Student: What is the target?

Tutor: It is a Myb/SANT-like DNA-binding domain-containing protein from the fish group Clupeocephala, possibly just one domain of it. The site is a mostly helical surface with adjoining loops.

Student: Here is the target sequence: MADGSGSACGEVIFKWSRSAIEAFIKARIEKERLFTGEKNSALSAWKTILLELGLADKVTPQQARKKWDNLKKKYKELKCPPSGSGTDNGEATAATWPWFSLMDEALGN

And here is the starting binder, a nanobody: QVQLQESGGGLVQAGGSLRLSCAASERASNLPVMGWFRQGPGKEREFAAAINWVADSTYYADSVKGRFTISRDNDKNTVYLQMNSLKPDDTAVYYCAARRGVRSVRDFREANIKYWGQGTQVTVSS

Predicted structure:
């Protein structure tokens, strides 16, 4: 069994509301200095973020990292669409994805 | 530094309604748990209601369940306490309270509050 963003088997999945995602991204931005590139610093930083959001009993640090990685992947895809981007199949765009501006603040420089 | 500013207190007749507001400073935009305590005349300060707006959870003291509703406007960083069917026993100074970094929602108790508002008086006349 695979959960593409985490495990689906035997786990209560926290439902990410729009407000929760916004708070998560803002907290990640605020705690940028804790992500130093050292191996254990990222998991410690996620634990800190989860504690400050009151989510430590609902979301693991590994799940938080996965959520962030998925947000980053989507942001990068929308900012720099793949080859053949002339096809419109109803997918999100930079203008329609609610998190694009906030992720651009986090990553865009 | 977190600043909490209450408003909306006043005098109301029994059976009436009143809405309290607590505005949090921009530095408090990451505070996931906010709530209200109250202190009636000659009584100890007691918990009334709390909200974790990130987890979308609300909690009420038994004495106010069904009559009070806590909510939050995330755009304004403001927490509201809608108080309906007010009774003279609801007369108290109402304090906004907030905290950071918690293992459990049970930790929203007076001993664990880091930030308090100044309080706003609610008086319910018979």

How do they meet?

Tutor: Numbering runs sequentially along each chain, not by an antibody scheme. The binder's Pro32 in CDR1 rests on target Leu53. In CDR2, Trp53 lies against target Ala23, Val54 against Ala20 and Leu55, and Ala55 against Lys58. Framework Asn74 hydrogen-bonds to target Ser19. All structures and outcomes here come from computer prediction, not measurement. Each round makes replacements in the incumbent, the best design so far, and is compared with it.

Student: Binder Asn52, in CDR2, grazes target Leu53 and Gly54. What does Asn52Phe do?

Tutor: It is predicted to destabilize the complex, and no reliable binding arrangement emerges. An aromatic ring may be too bulky here.

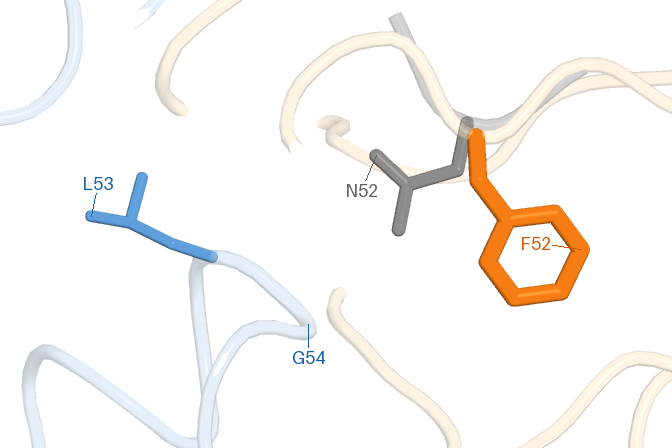
Asn52Phe overlaid on the earlier pose near target Leu53 and Gly54, with the old side chain gray, the new one orange and target residues blue. These views use one predicted model apiece and draw its polar contacts as dashes; the text counts only contacts that most of the models share.

Student: And the smaller Asn52Ser, at the same spot?

Tutor: This too is predicted to destabilize the complex, leaving the binder's placement uncertain. Bulk cannot explain both results, so asparagine's particular shape or hydrogen bonding may matter.

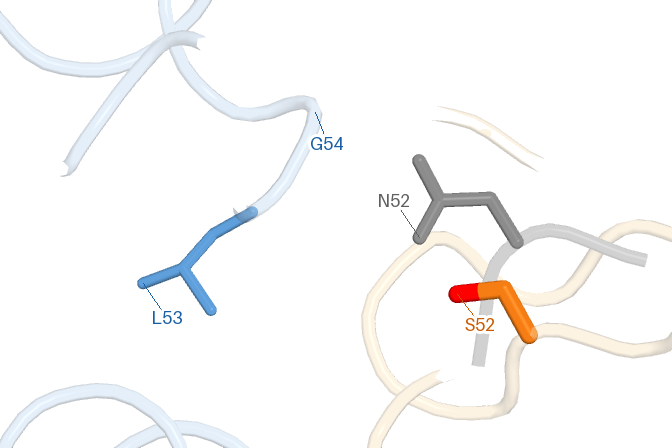
Asn52Ser beside target Leu53 and Gly54.

Student: In CDR3, Val102 brushes target Leu51 and Gly54, while Arg103 has no lasting contact. What about Val102Ile + Arg103Met?

Tutor: The pair is predicted to destabilize the complex. With no dependable structure, the contacts offer no explanation, and neither replacement can be singled out.

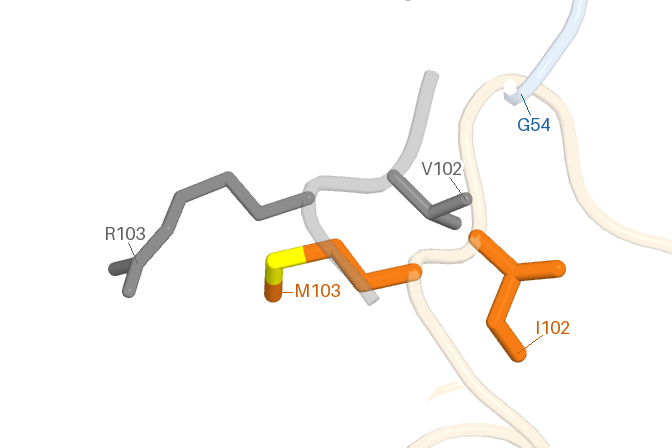
Val102Ile + Arg103Met overlaid on the earlier pose near target Gly54.

Student: Binder Val54 sits against target Ala20 and Leu55. How does Val54Met fare?

Tutor: Destabilization is predicted, with no clear docking. Methionine is also hydrophobic, but its longer chain may not fit where compact valine does.

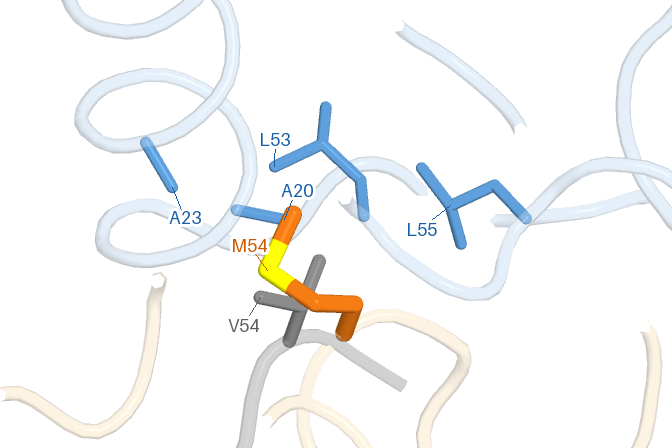
Val54Met among target Ala20, Ala23, Leu53 and Leu55.

Student: Val54Trp + Ala55Leu changes that valine and the neighbor touching target Lys58. What happens?

Tutor: Together they are predicted to destabilize the complex, and the pose is unresolved. Crowding by tryptophan would fit the methionine result, though leucine's part is unknown.

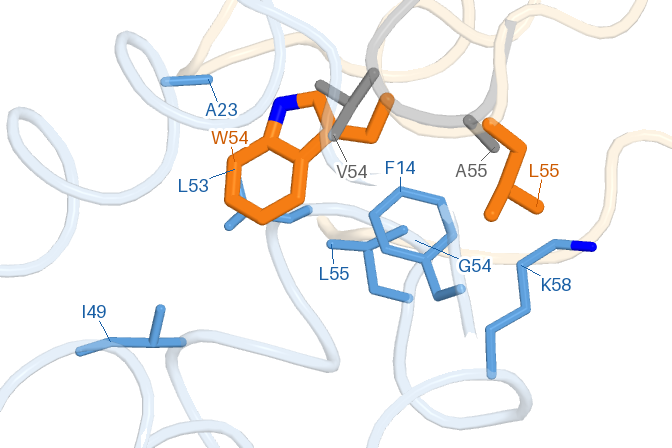
Val54Trp + Ala55Leu overlaid on the earlier pose near target Ala23, Leu53, Leu55 and Lys58.

Student: What of Ala55His + Gly101Leu + Arg103Ser? Ala55 meets target Lys58, Gly101 in CDR3 skims Glu52, and Arg103 has no steady partner.

Tutor: The prediction is a less stable complex, without a trustworthy arrangement. Losing glycine could restrict the loop, but any of the three might be responsible.

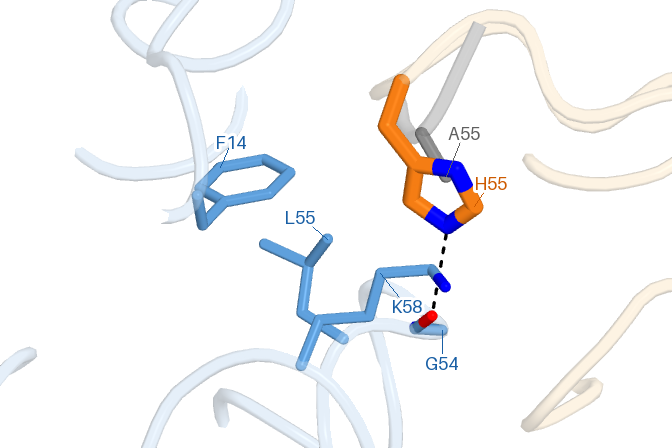
Ala55His near target Phe14, Gly54, Leu55 and Lys58.

Student: Neither Ser29 in CDR1 nor Arg103 keeps hold of the target. What does Ser29Pro + Arg103Pro give?

Tutor: It is predicted to stabilize the complex and becomes the incumbent. Pro29 lies against target Ala23 and Lys26, and Pro103 against Leu51. Proline offers a nonpolar ring and restricts the backbone, so these may both add contact and steady their loops. The credit belongs to the pair.

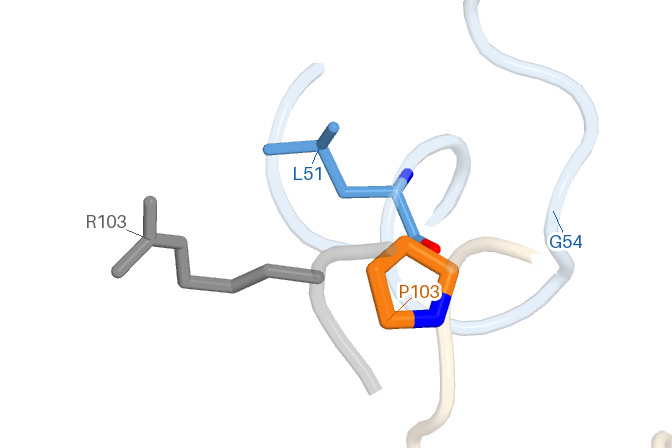
Arg103Pro near target Leu51 and Gly54, with the old binder overlaid on the new pose.

Student: With Pro103 now on target Leu51, what about Pro103Glu?

Tutor: Predicted stability is essentially unchanged, and proline stays. Glu103 only grazes target Leu51 and Asp57, which suggests that proline's contact there is not essential.

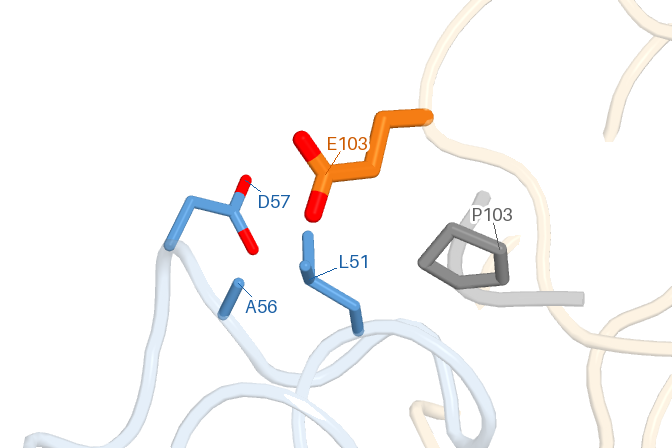
Pro103Glu near target Leu51, Ala56 and Asp57, with the old binder overlaid on the new pose.

Student: Ala55Gly removes the methyl group that touches target Lys58. Does that matter?

Tutor: It is predicted to destabilize the complex severely, and the binder finds no convincing position. Glycine probably both gives up nonpolar contact and loosens CDR2.

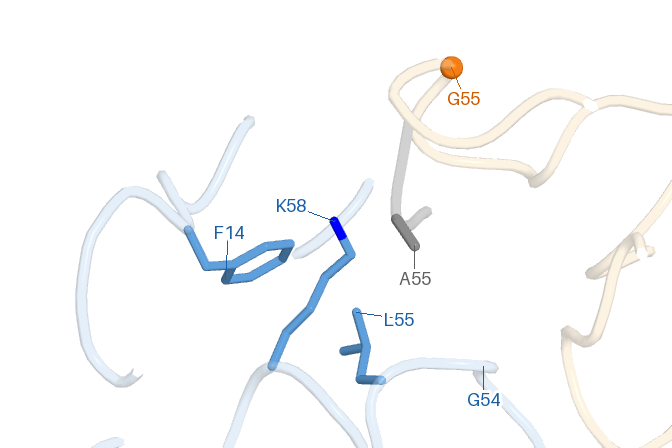
Ala55Gly overlaid on the earlier pose near target Phe14, Leu55 and Lys58.

Student: Asn30, in CDR1, lightly touches target Glu30. What comes of Asn30Leu?

Tutor: This replacement is predicted to stabilize the complex and joins the incumbent. Leu30 settles against target Ala23 and Leu53, nonpolar surface that likely suits leucine better than an amide. The gain comes even though binder Trp53 loses contact with target Ser19 and binder Arg100 approaches the like-charged target Lys31.

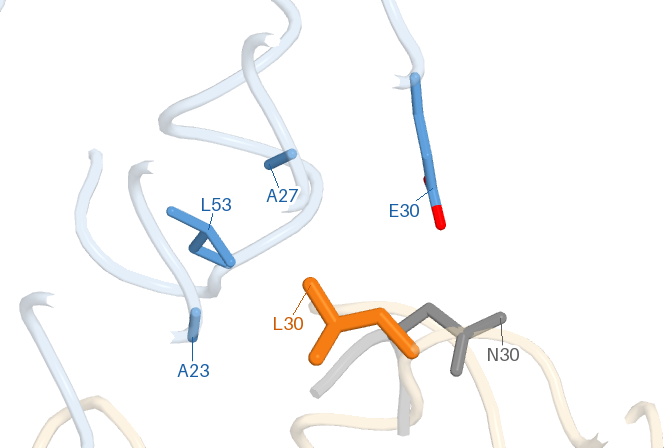
Asn30Leu among target Ala23, Ala27, Glu30 and Leu53.

Student: Binder Val54 now contacts target Ala20, Ala23, Leu53 and Leu55. How about Val54Phe?

Tutor: A large destabilization is predicted, with no credible pose. Like methionine and tryptophan, phenylalanine probably overfills a shallow space.

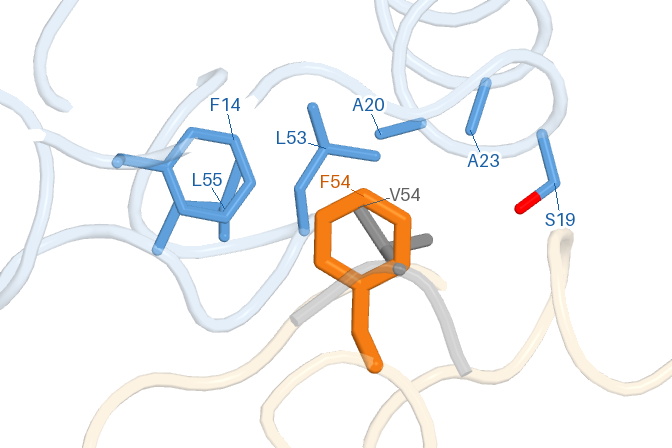
Val54Phe among target Ala20, Ala23, Leu53 and Leu55.

Student: Pro32 rests on target Leu53, while Pro103 now just brushes Leu51, Gly54 and Asp57. What does Pro32Arg + Pro103Ser do?

Tutor: It is predicted to destabilize the complex greatly, leaving the docking undefined. Since position 103 tolerated glutamate, I suspect the charged arginine facing a leucine, but that replacement is not tested alone.

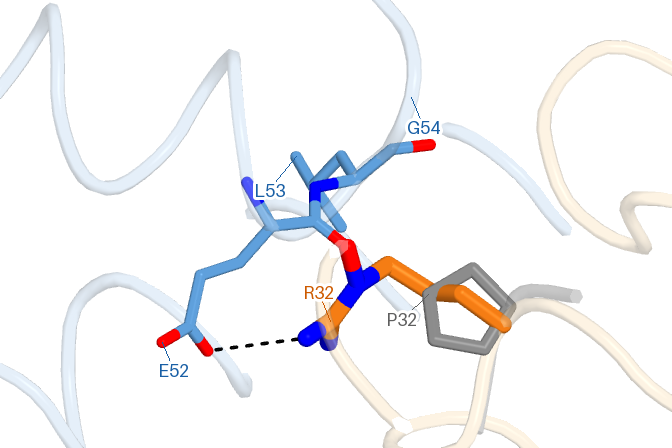
Pro32Arg near target Glu52, Leu53 and Gly54.

Student: Consider Ala55Leu + Arg100Lys + Val102Ile. Ala55 touches target Lys58. Arg100, in CDR3, forms salt bridges with target Glu30 and Glu52 but sits near Lys31, and Val102 skims Leu51 and Gly54.

Tutor: The trio is predicted to stabilize the complex, and all three are carried forward. Binder Leu55 keeps the Lys58 contact, and Ile102 grazes Gly54. Lys100 retains both salt bridges and also lies against Glu52, with the Lys31 proximity gone. Binder Leu30 gains contact with target Lys26 and Ala27, plus a backbone hydrogen bond to Glu30.

There are losses too: hydrogen bonds from binder Asn52 to the target Leu53 backbone and from Asn74 to Ser19, and binder Val54's contact with Leu53. Less repulsion and a better-seated CDR1 may outweigh these, though no replacement is isolated. Ala55Leu and Val102Ile both appeared in losing combinations, so a group's result does not settle its members' worth.

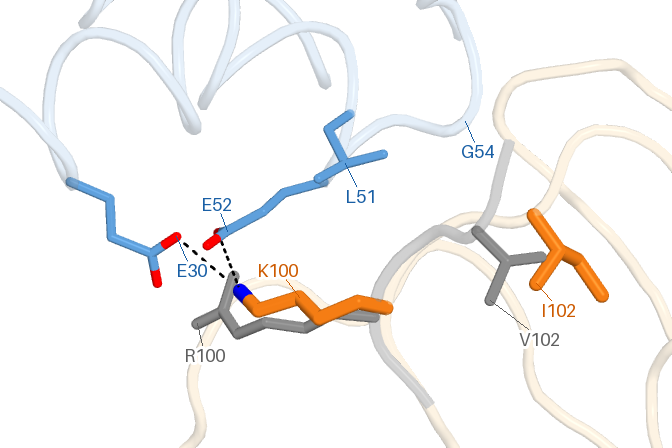
Arg100Lys + Val102Ile near target Glu30, Leu51, Glu52 and Gly54.

Student: Ile102 makes only glancing contact with target Gly54. What about Ile102Phe?

Tutor: It is predicted to destabilize the complex sharply. Phe102 still only grazes Gly54, but binder Val54 loses target Ala23, and Lys100 comes near target Lys31. The ring may shift the whole binder.

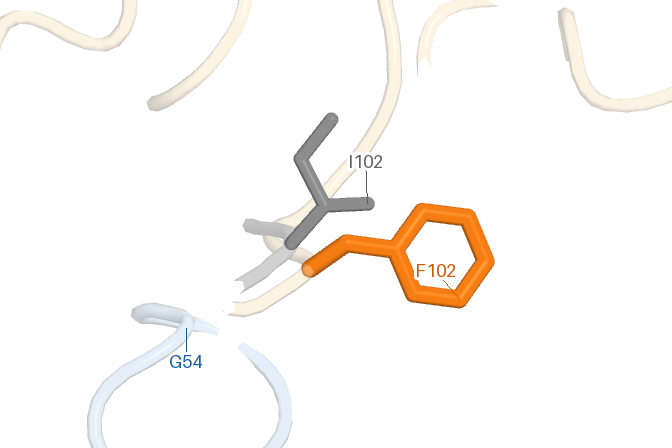
Ile102Phe beside target Gly54.

Student: Asp56, in CDR2, hydrogen-bonds to target Ser17. And Asp56Glu?

Tutor: Predicted stability hardly moves, so aspartate remains. The longer Glu56 hydrogen-bonds to both Ser17 and Ser19 and lies against the latter, while binder Val54 loses target Leu55. The gain and loss may cancel.

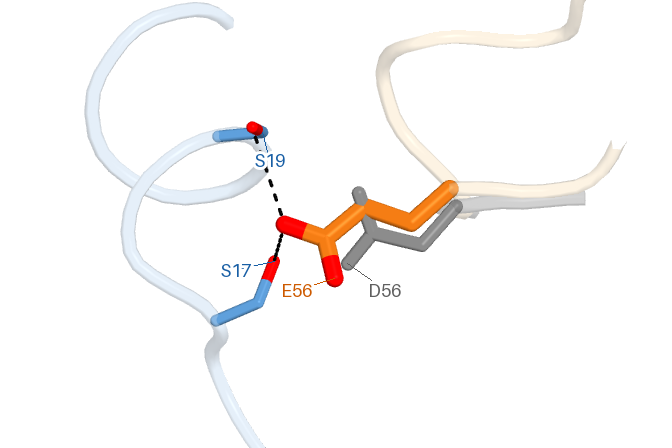
Asp56Glu beside target Ser17 and Ser19.

Student: What of Val54Ile + Leu55Trp + Pro103Gln? Binder Val54 contacts target Ala20, Ala23 and Leu55. Binder Leu55 rests on target Lys58, with which Pro103 now makes a backbone hydrogen bond.

Tutor: Heavy destabilization is predicted, and no arrangement is reliable. Enlarging adjacent CDR2 residues may crowd the interface, although the blame cannot be divided among the three.

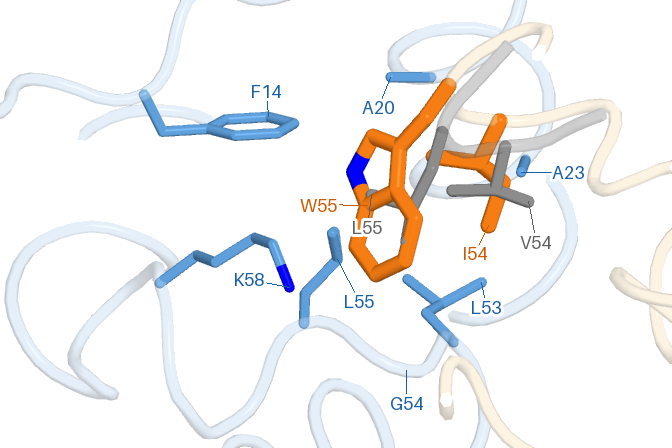
Val54Ile + Leu55Trp overlaid on the earlier pose near target Ala20, Ala23, Leu55 and Lys58.

Student: Gly101 shares a backbone-to-backbone hydrogen bond with target Glu52. How does Gly101Lys fare?

Tutor: It is predicted to destabilize the complex markedly, with the placement left uncertain. Despite the nearby acid, this close approach may need glycine's small size or flexibility. That would also fit the round containing Gly101Leu.

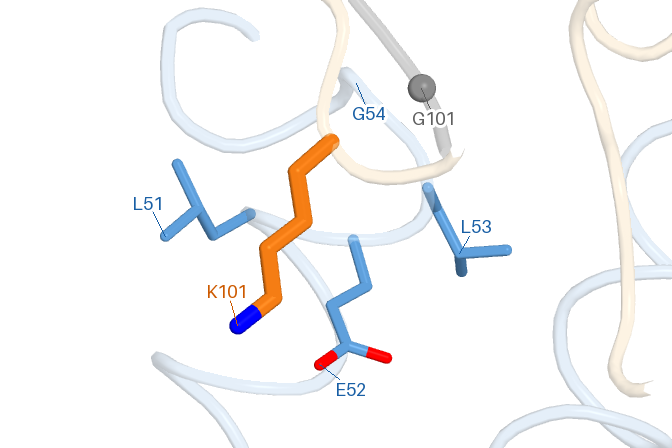
Gly101Lys overlaid on the earlier pose near target Leu51, Glu52, Leu53 and Gly54.

Student: Pro29 now just brushes target Glu30. Leu30 covers target Ala23, Lys26 and Ala27 and makes a backbone hydrogen bond to Glu30. What does Pro29Ser + Leu30Asp do?

Tutor: The complex is predicted to be far less stable, and no definite pose results. Aspartate puts a charge on largely nonpolar surface near an acid, while serine may relax the loop. Either could contribute.

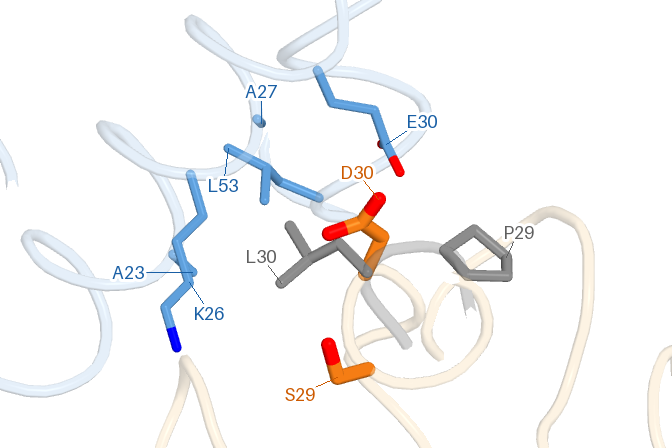
Pro29Ser + Leu30Asp overlaid on the earlier pose near target Ala23, Lys26, Ala27 and Glu30.

Student: What about Ile102Thr, at the position skimming target Gly54?

Tutor: It is predicted to destabilize the complex strongly. Thr102 keeps that faint contact, while binder Val54 loses target Ala23. With phenylalanine also disfavored, a medium aliphatic side chain may help position the loops, but the contacts do not explain so large an effect.

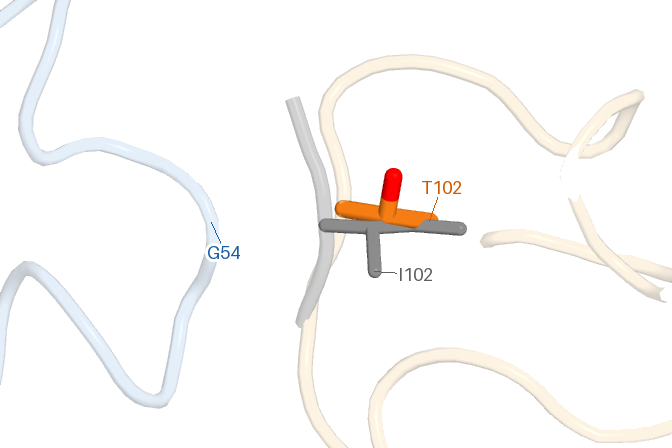
Ile102Thr beside target Gly54.

Student: Which design comes out best?

Tutor: The one carrying Ser29Pro + Asn30Leu + Ala55Leu + Arg100Lys + Val102Ile + Arg103Pro. It is predicted to form a far more stable complex than the start, with a confidently modelled interface. Its sequence is: QVQLQESGGGLVQAGGSLRLSCAASERAPLLPVMGWFRQGPGKEREFAAAINWVLDSTYYADSVKGRFTISRDNDKNTVYLQMNSLKPDDTAVYYCAARKGIPSVRDFREANIKYWGQGTQVTVSS

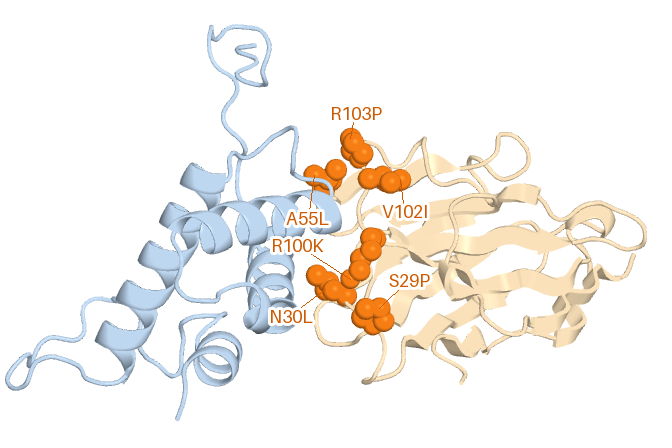
The final complex, with the target pale blue, the binder pale orange and side chains that differ from the start as orange spheres.

Student: So what does this target want from a binder?

Tutor: The predictions favor well-fitted nonpolar side chains at the center. Binder Leu30 covers target Ala23, Lys26 and Ala27, Pro32 meets Leu53, and Trp53 meets Ala23. Compact Val54 fits against target Ala20, Ala23 and Leu55, while binder Leu55 rests on Lys58.

Around that, they favor a positive side chain at binder position 100 for target Glu30 and Glu52, glycine at 101 for the backbone hydrogen bond, and aspartate or glutamate at 56 for Ser17. Framework Arg72 adds a salt bridge to target Glu22, though it sits near the like-charged Lys26. Asn52 and a valine or isoleucine at 102 seem worth keeping despite their light contacts, while position 103 looks more forgiving.

The predictions argue against enlarging binder Val54, putting glycine at 55, adding a side chain at 101, or using phenylalanine or threonine at 102. Charges at 30 and 32 also look unfavorable, though that evidence comes only from combined replacements.